# Fitting a minibinder to an IrrE N-terminal-like domain

How can a small protein cover a surface where hydrophobic side chains lie among charges and polar loops? Burying the former is usually favourable, while taking water from the latter has a cost. This is the problem posed by our target, an IrrE N-terminal-like domain-containing protein from Eubacteriales.

Target sequence: MVRLWRIIEREKIKVRYFDLLKENSTLYGLYLFDYLGGPMIFLDKSLPKYPRLHKCVLAEELGHYYTAPRTSIIQVHTSAYINIIMDQDERKALKWATNFLISDKSLFQAYKMGLHTCYDLAEYFDVTEWFLFRKLSFIRARYGNVLRVPEKIF

Starting 74-residue minibinder: MPDLWRLIRVEVSPYEYPRPDGRSISTIYEIILDFENVDDPTRLKRRYYRIEIIRGDDGDIDISLLSSRVVPIQ

Predicted starting complex, target first:
């Protein structure tokens, strides 16, 4: 968490909390870039009550900051918890965020220590199980099936 | 069990105007989010956000949520 806020301060990213989840939406965060106004992150106001989810959502929005194309004057990207499938911009942001919070080296080391379930790894790295699941999918894409972690259906 | 909704579309429309003080510019973003029900893809809903960003000539930024609403879509 401290590492994320240090980057946000350094990069002059504006962060604001709003009621994004009103009426049962699954929207926890928005990334907005305006060429004149600069980069902005909007987070659901309930997130501070859930520190692990808060960290994962914030990391994804920062992932949008680093991975969004620089060719657009205005960009909007979202973090929806769970169930977003096949958006390449979302995939790039999650890849950045998962690599930022969980290095490949530290994941392999945790596995060698005997942490072999998504639950155990998520507890060890202090992230949500969904976030850890996405990290594992990026490991599989990069290195193949080198870790034996039972699949979890979300 | 509450319904779960999957985001399937995002649209953003900026509207920019100078404010009456002659020293600041308002940008209003109309953001449209379309959701599909996870268990029934024929059930859709749309959520609107209107976010105002006021930028002064001194570099001050004021950001507020003007409105949000949800409508079912057919």
């Amino acid at each position: 968490m401290v590492r994320l806020w240090r980057i946000i301060e350094r990069e002059k990213i504006k962060v604001r909390y709003f009621d994004l989840l009103k009426e049962n939406s699954t929207l926890y965060g928005l990334y907005l870039f305006d060429y004149l106004g600069g980069p902005m992150i909007f987070l659901d106001k309930s997130l501070p009550k859930y520190p692990r989810l808060h960290k994962c959502v914030l990391a994804e929005e920062l992932g949008h900051y680093y991975t969004a194309p620089r060719t657009s004057i205005i960009q909007v990207h979202t973090s929806a918890y769970i169930n977003i499938i096949m958006d390449q911009d979302e995939r790039k942001a999650l890849k950045w965020a998962t690599n930022f919070l969980i290095s490949d080296k530290s994941l392999f080391q945790a596995y060698k220590m005997g942490l072999h379930t998504c639950y155990d790894l998520a507890e060890y790295f202090d992230v949500t199980e969904w976030f850890l699941f996405r990290k594992l999918s990026f490991i599989r894409a990069r290195y193949g099936n080198v870790l034996r972690v039972p699949e979890k259906i979300f | 069990m509450p319904d779960l909704w999957r985001l399937i579309r995002v649209e953003v429309s900026p509207y920019e105007y100078p404010r009456p003080d002659g020293r600041s510019i308002s940008t209003i973003y109309e953001i449209i989010l379309d959701f599909e029900n996870v268990d029934d893809p024929t059930r859709l809903k749309r959520r609107y956000y209107r976010i105002e960003i006021i930028r002064g000539d001194d570099g001050d930024i004021d950001i507020s949520l003007l409105s949000s609403r949800v409508v079912p879509i057919q």

All structures and outcomes here are computed predictions, with no binding measurements behind them. Each mutant is compared with the parent, the best design so far, and its mutations carry forward only if it does better.

## V12L and I63F

Problem: Choose one predicted label for V12L with I63F: beneficial, detrimental, or neutral.

Solution: Detrimental. In the parent, Val12 on strand 1 rests against target Val76, and Ile63 on strand 4 sits among target Lys14, Arg16, Phe18, Met40 and Phe42. Larger side chains may crowd these sites, but the mutant cannot be placed reliably on the target, so the cause is uncertain.

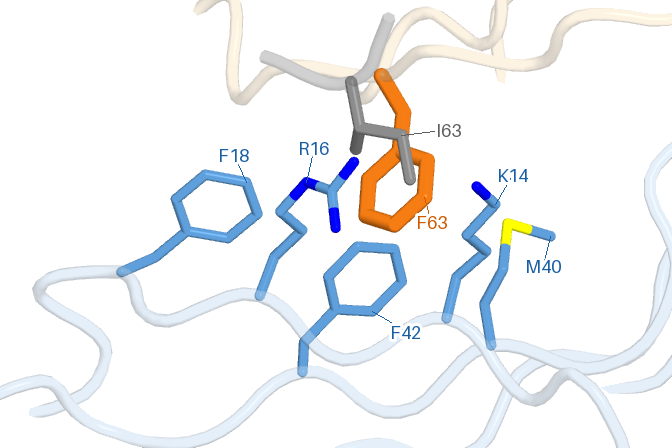
I63F, with the old side chain gray, the new one orange, and target Lys14, Arg16, Phe18, Met40 and Phe42 blue. Throughout, dashed lines are the polar contacts of just the one model drawn; the description keeps to bonds found in a majority of the models.

## R6Q and E16R

Problem: Is R6Q with E16R predicted to favour binding or disfavour it?

Solution: It favours it, and this mutant becomes the parent. On strand 1, Arg6 and Glu16 only graze the target. Gln6 lies against target Ile85 and hydrogen-bonds to its backbone, while binder Arg16 forms a salt bridge with target Asp34 and contacts Leu36. Removing a negative charge near that aspartate may help, though neither mutation is tested alone.

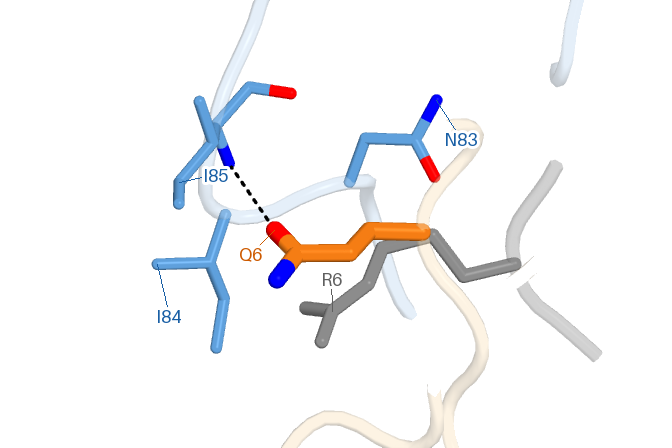
R6Q beside target Asn83, Ile84 and Ile85.

## Q6I and L33Q

Problem: In predicted binding, is Q6I with L33Q an improvement or a regression over the parent?

Solution: A regression. Ile6 cannot keep the side-chain hydrogen bond to target Ile85. On strand 2, Leu33's packing against target Leu27 gives way to glancing contacts from polar Gln33. Either loss could matter.

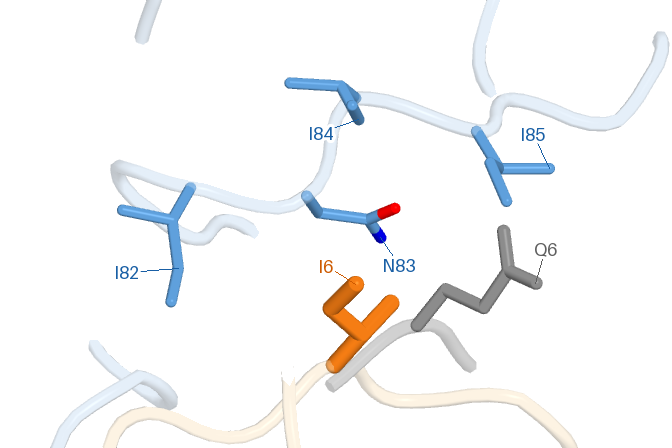
Q6I near target Ile82, Asn83, Ile84 and Ile85.

## R47V

Problem: Is the computed effect of R47V beneficial, detrimental, or neutral?

Solution: Strongly beneficial, giving a new parent. Arg47 on strand 3 hydrogen-bonds to the backbone of target Lys22, pairs with Glu23 and touches Ser25. Valine keeps only the last contact, while binder Tyr49 and Val70 gain packing against target Leu30 and Ser25, respectively. A compact, strand-favouring residue may let its neighbours settle closer, outweighing the lost salt bridge.

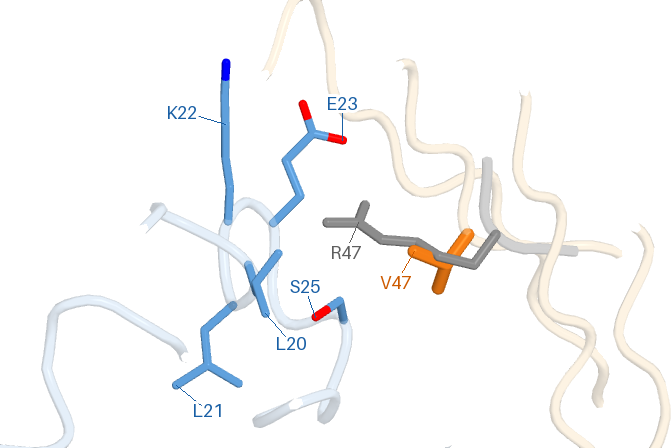
R47V with target Lys22, Glu23 and Ser25.

## V10Y and F35N

Problem: Does V10Y with F35N favour or disfavour modelled binding?

Solution: It disfavours it. On strand 1, Tyr10 meets target Val76 more fully than valine does. On strand 2, Asn35 trades phenylalanine's packing against target Thr78 for a hydrogen bond to Thr26, and binder Tyr49 loses target Leu30. The lost packing may outweigh the gains.

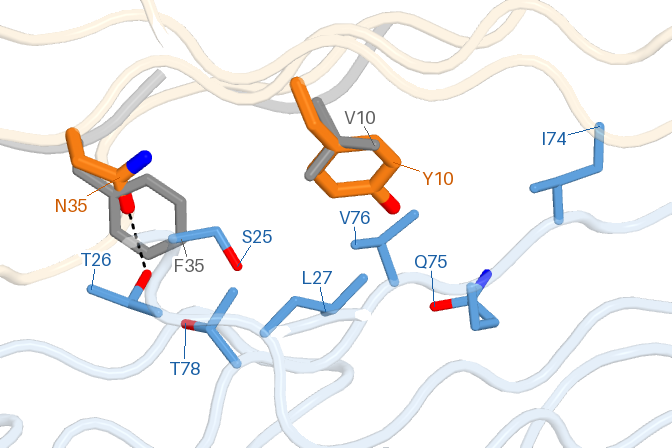
V10Y and F35N with target Thr26, Val76 and Thr78.

## K45L and Y49W

Problem: Should we expect K45L with Y49W to improve on the parent or fall behind it?

Solution: It falls far behind. On strand 3, Lys45 hydrogen-bonds to target Thr26 and the backbone of Asn24 and Ser25, which leucine's side chain cannot do. Trp49 preserves Tyr49's packing against target Leu20, Leu27 and Leu30, but loses its hydrogen bonds to Ser25 and the Leu20 backbone. Together, the mutations probably leave this target loop short of polar partners.

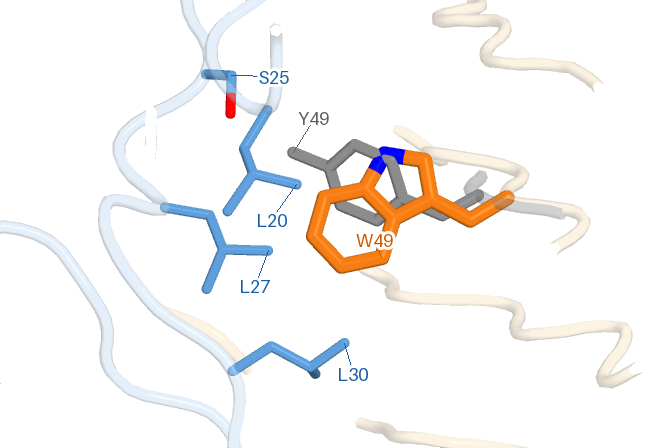
Y49W among target Leu20, Ser25, Leu27 and Leu30.

## L4M and W5H

Problem: Which label fits the prediction for L4M with W5H: beneficial, detrimental, or neutral?

Solution: Neutral. Early in strand 1, Met4 contacts target Asn83 and Ile85, whereas Leu4 contacts Ile82. His5, like Trp5, only brushes the target. The exchange appears roughly even.

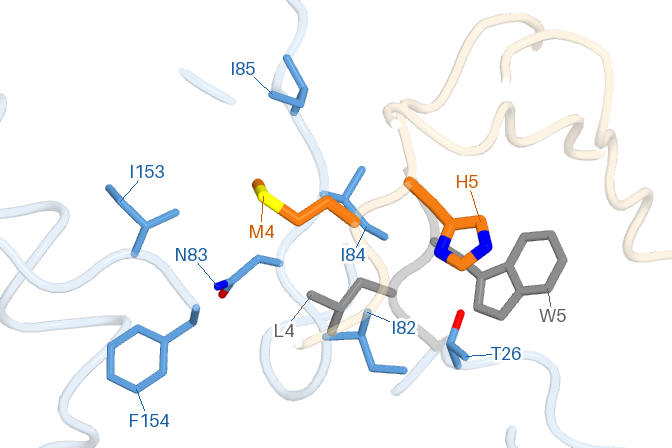
L4M and W5H near target Thr26, Ile82, Asn83 and Ile85.

## R55V

Problem: Does R55V favour predicted binding or disfavour it?

Solution: Neither, it seems. Valine on strand 3 settles against target Leu36, which Arg55 hardly reaches. An added hydrophobic contact does not guarantee a better design.

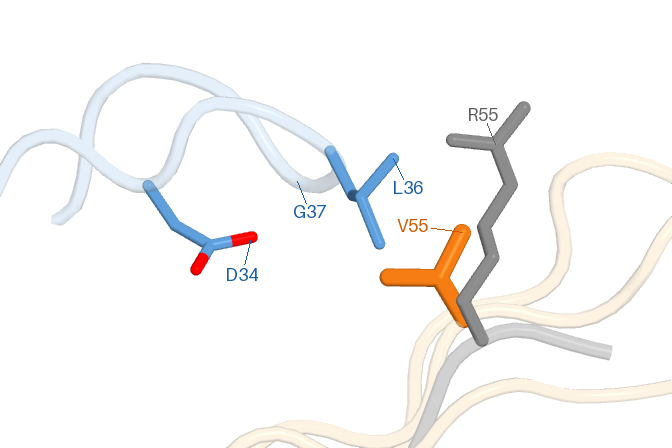
R55V beside target Asp34, Leu36 and Gly37.

## Q6R and R16T

Problem: For computed binding, is Q6R with R16T an improvement or a regression?

Solution: Neither; it performs on par. Arg6 touches target Asn83 in place of glutamine's hydrogen bond to Ile85, and Thr16 gives up target Asp34 and Leu36. The salt bridge thus looks dispensable, suggesting that the earlier gain owes more to removing binder Glu16.

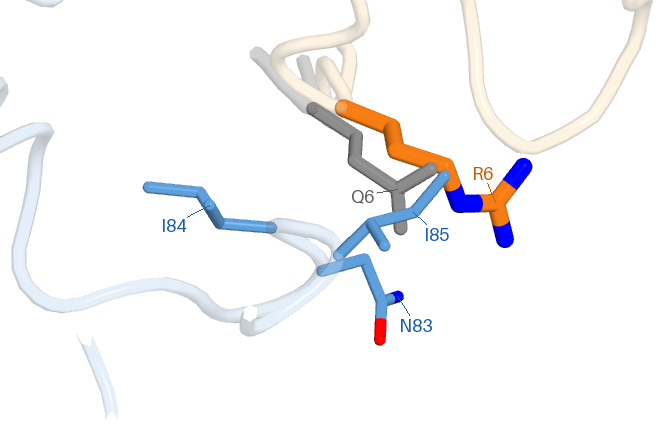
Q6R alongside target Asn83, Ile84 and Ile85.

## L4I and L65R

Problem: Is L4I with L65R predicted to be beneficial, detrimental, or neutral?

Solution: Detrimental. Binder Leu4 contacts target Ile82, and Leu65 on strand 4 contacts target Phe18. Neither replacement holds a lasting contact, and the binder shifts. Lost hydrophobic packing at either position is a plausible cause.

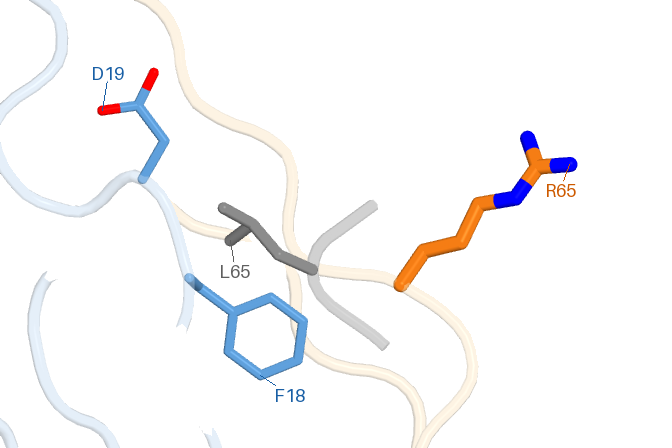
L65R near target Phe18 and Asp19.

## I61Q and L65V

Problem: Is I61Q with L65V expected to favour binding or disfavour it?

Solution: It disfavours it strongly. On strand 4, Ile61 lies against target Lys14 and Gly37, which Gln61 only skims, while Val65 retains leucine's contact with target Phe18. The binder moves, rearranging packing elsewhere. Polarity at position 61 is a likely culprit, although the shorter Val65 may contribute.

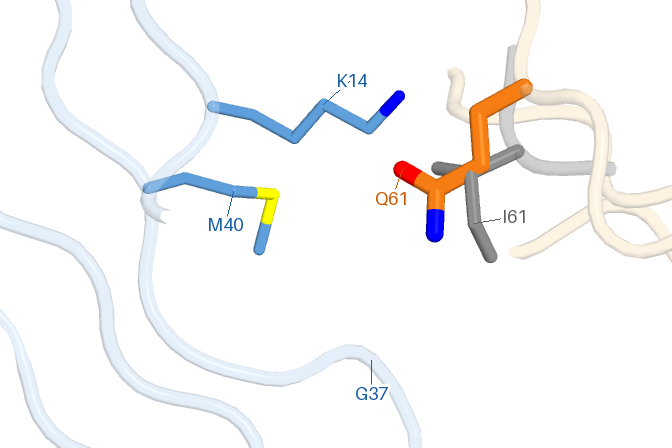
I61Q with target Lys14, Gly37 and Met40.

## F35Q

Problem: In modelled binding, is F35Q an improvement or a regression?

Solution: A regression. Gln35 hydrogen-bonds to target Thr26 and the Ser25 backbone but gives up packing against Thr78, and binder Tyr49 again loses target Leu30. This single mutation echoes F35N, suggesting that the aromatic ring is worth more here than an amide's hydrogen bonds.

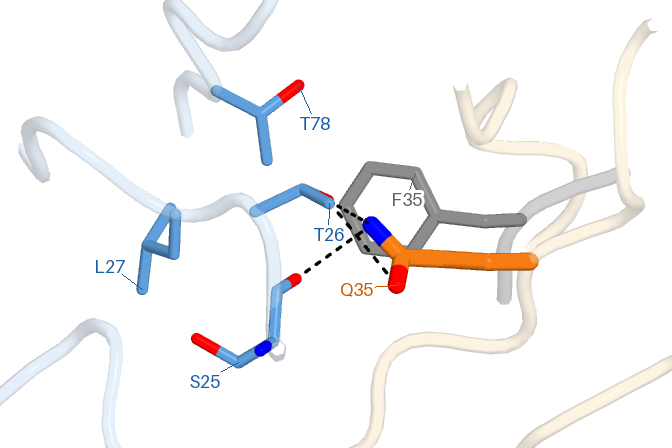
F35Q among target Ser25, Thr26, Leu27 and Thr78.

## L33I and V70S

Problem: Choose the expected effect of L33I with V70S: beneficial, detrimental, or neutral.

Solution: Neutral. Ile33 stays hydrophobic but loosens its contact with target Leu27. On strand 4, Ser70 keeps valine's backbone hydrogen bond to target Glu23 and adds one from its side chain, while losing Ser25. Hydrogen bonds elsewhere along this target loop form and break, perhaps cancelling out.

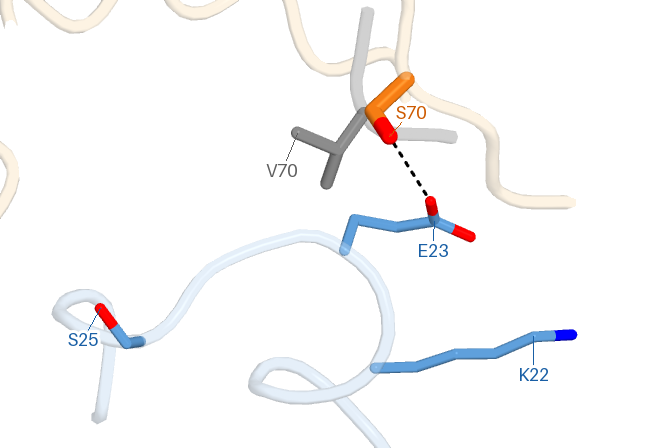
V70S beside target Lys22, Glu23 and Ser25.

## M1V and I51D

Problem: Does M1V with I51D favour or disfavour computed binding?

Solution: It disfavours it heavily. Neither Met1 nor Val1, at the binder's tip, engages the target steadily. On strand 3, Asp51 exchanges isoleucine's packing against target Phe42 for contact with Phe18 and a salt bridge to target Arg16, and the binder shifts. Placing a charge in this aromatic patch probably costs more than the bridge repays.

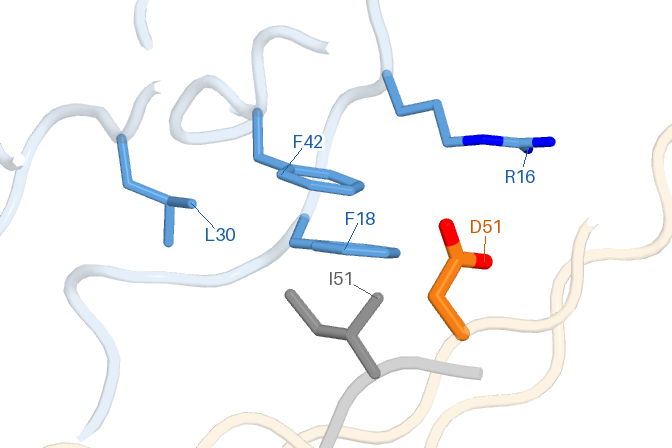
I51D among target Arg16, Phe18, Leu30 and Phe42.

## S68Y and V70T

Problem: Is S68Y with V70T a predicted improvement or regression?

Solution: A regression. On strand 4, Tyr68 leans on and hydrogen-bonds to target Lys22, which serine scarcely meets. Thr70 hydrogen-bonds to target Glu23 but loses valine's backbone bond there and its contact with Ser25. Binder Tyr49 and Ile63 also lose target Leu30 and Phe18, respectively, so the local gains may spoil the wider fit.

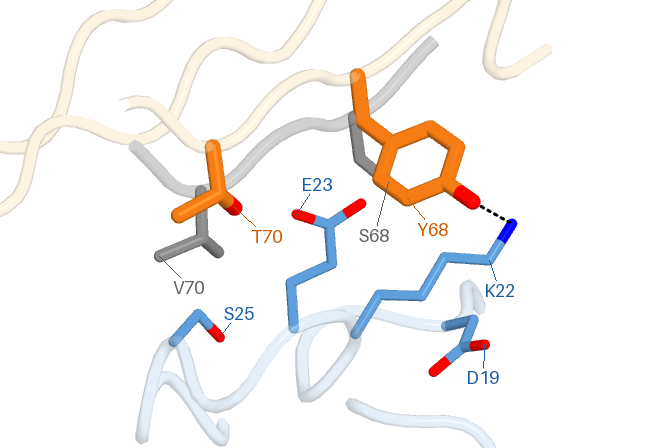
V70T and S68Y with target Asp19, Lys22, Glu23 and Ser25.

## M1W

Problem: Is the modelled effect of M1W beneficial, detrimental, or neutral?

Solution: Neutral. Trp1 reaches target Phe154, whereas Met1 has no stable partner. A contact between chain ends, which are often mobile, may add little.

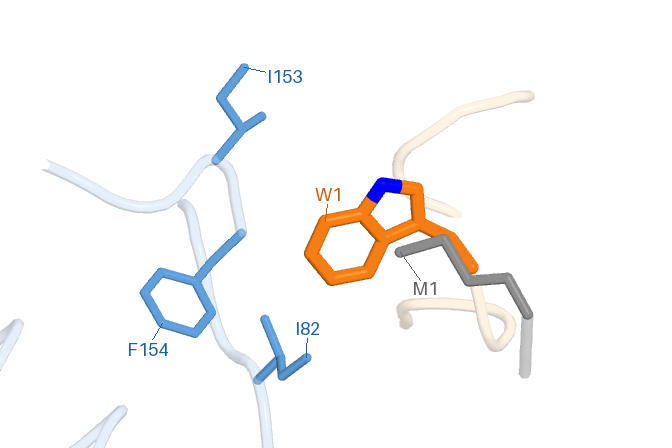
M1W near target Ile82, Ile153 and Phe154.

## M1G and I53V

Problem: Is M1G with I53V predicted to favour binding or disfavour it?

Solution: It favours it, and both mutations are kept. Gly1, like methionine, has no stable partner. On strand 3, Ile53 contacts target Asp34 and Met40, whereas Val53 only grazes Met40. The binder shifts, its Asp3 backbone hydrogen-bonding to target Asn83 and its Leu4 meeting target Asn83 and Ile84. Contacts at the mutated positions do not explain the gain, though the repositioning might.

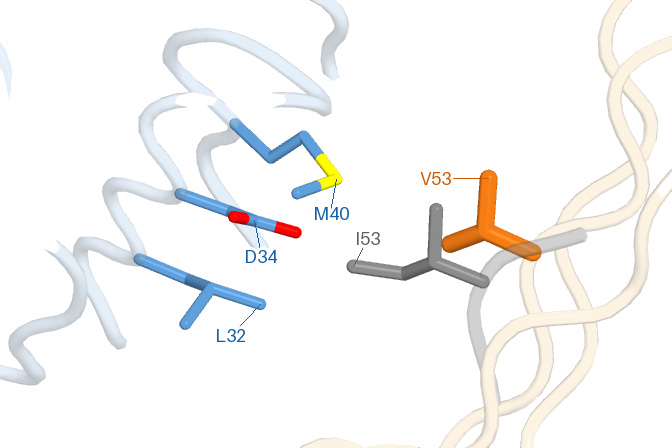
I53V beside target Leu32, Asp34 and Met40.

## What this target wants

The best design carries M1G, R6Q, E16R, R47V and I53V. It is predicted to bind far better than the starting design, with a confidently modelled interface.

Final sequence: GPDLWQLIRVEVSPYRYPRPDGRSISTIYEIILDFENVDDPTRLKRVYYRIEVIRGDDGDIDISLLSSRVVPIQ

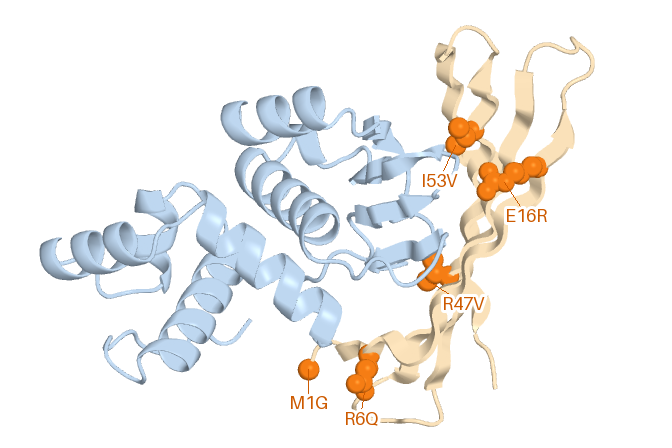
The final complex, with the target pale blue, the binder pale orange, and side chains that differ from the start as orange spheres.

The predictions favour a hydrophobic sheet face. Binder Ile51, Ile63 and Leu65 cover the patch formed by target Phe18 and Phe42, with Ile61 against target Lys14. Binder Val10, Val12, Pro14 and Ile31 cover target Ile74 to Val76, while Tyr29 packs alongside and hydrogen-bonds to target Asp34. Position 35 does better with phenylalanine, now against target Leu27 and Ile84, than with an amide.

At the target loop from Leu20 to Leu27, the favoured arrangement is a compact valine at binder position 47, with Lys45, Tyr49 and the Val70 backbone supplying hydrogen bonds. Binder residues 3 to 6 meet target Asn83 to Ile85 through backbone hydrogen bonds and packing.

The predictions argue against arginine at binder position 47. More tentatively, since these mutations come in pairs, they discourage acids at 16 and 51, polar residues at 33, 61 and 65, extra bulk at 12, 63 and 68, and removing the hydrogen-bonding groups at 45 and 49. On this surface, a new polar contact seldom appears to repay the packing it displaces.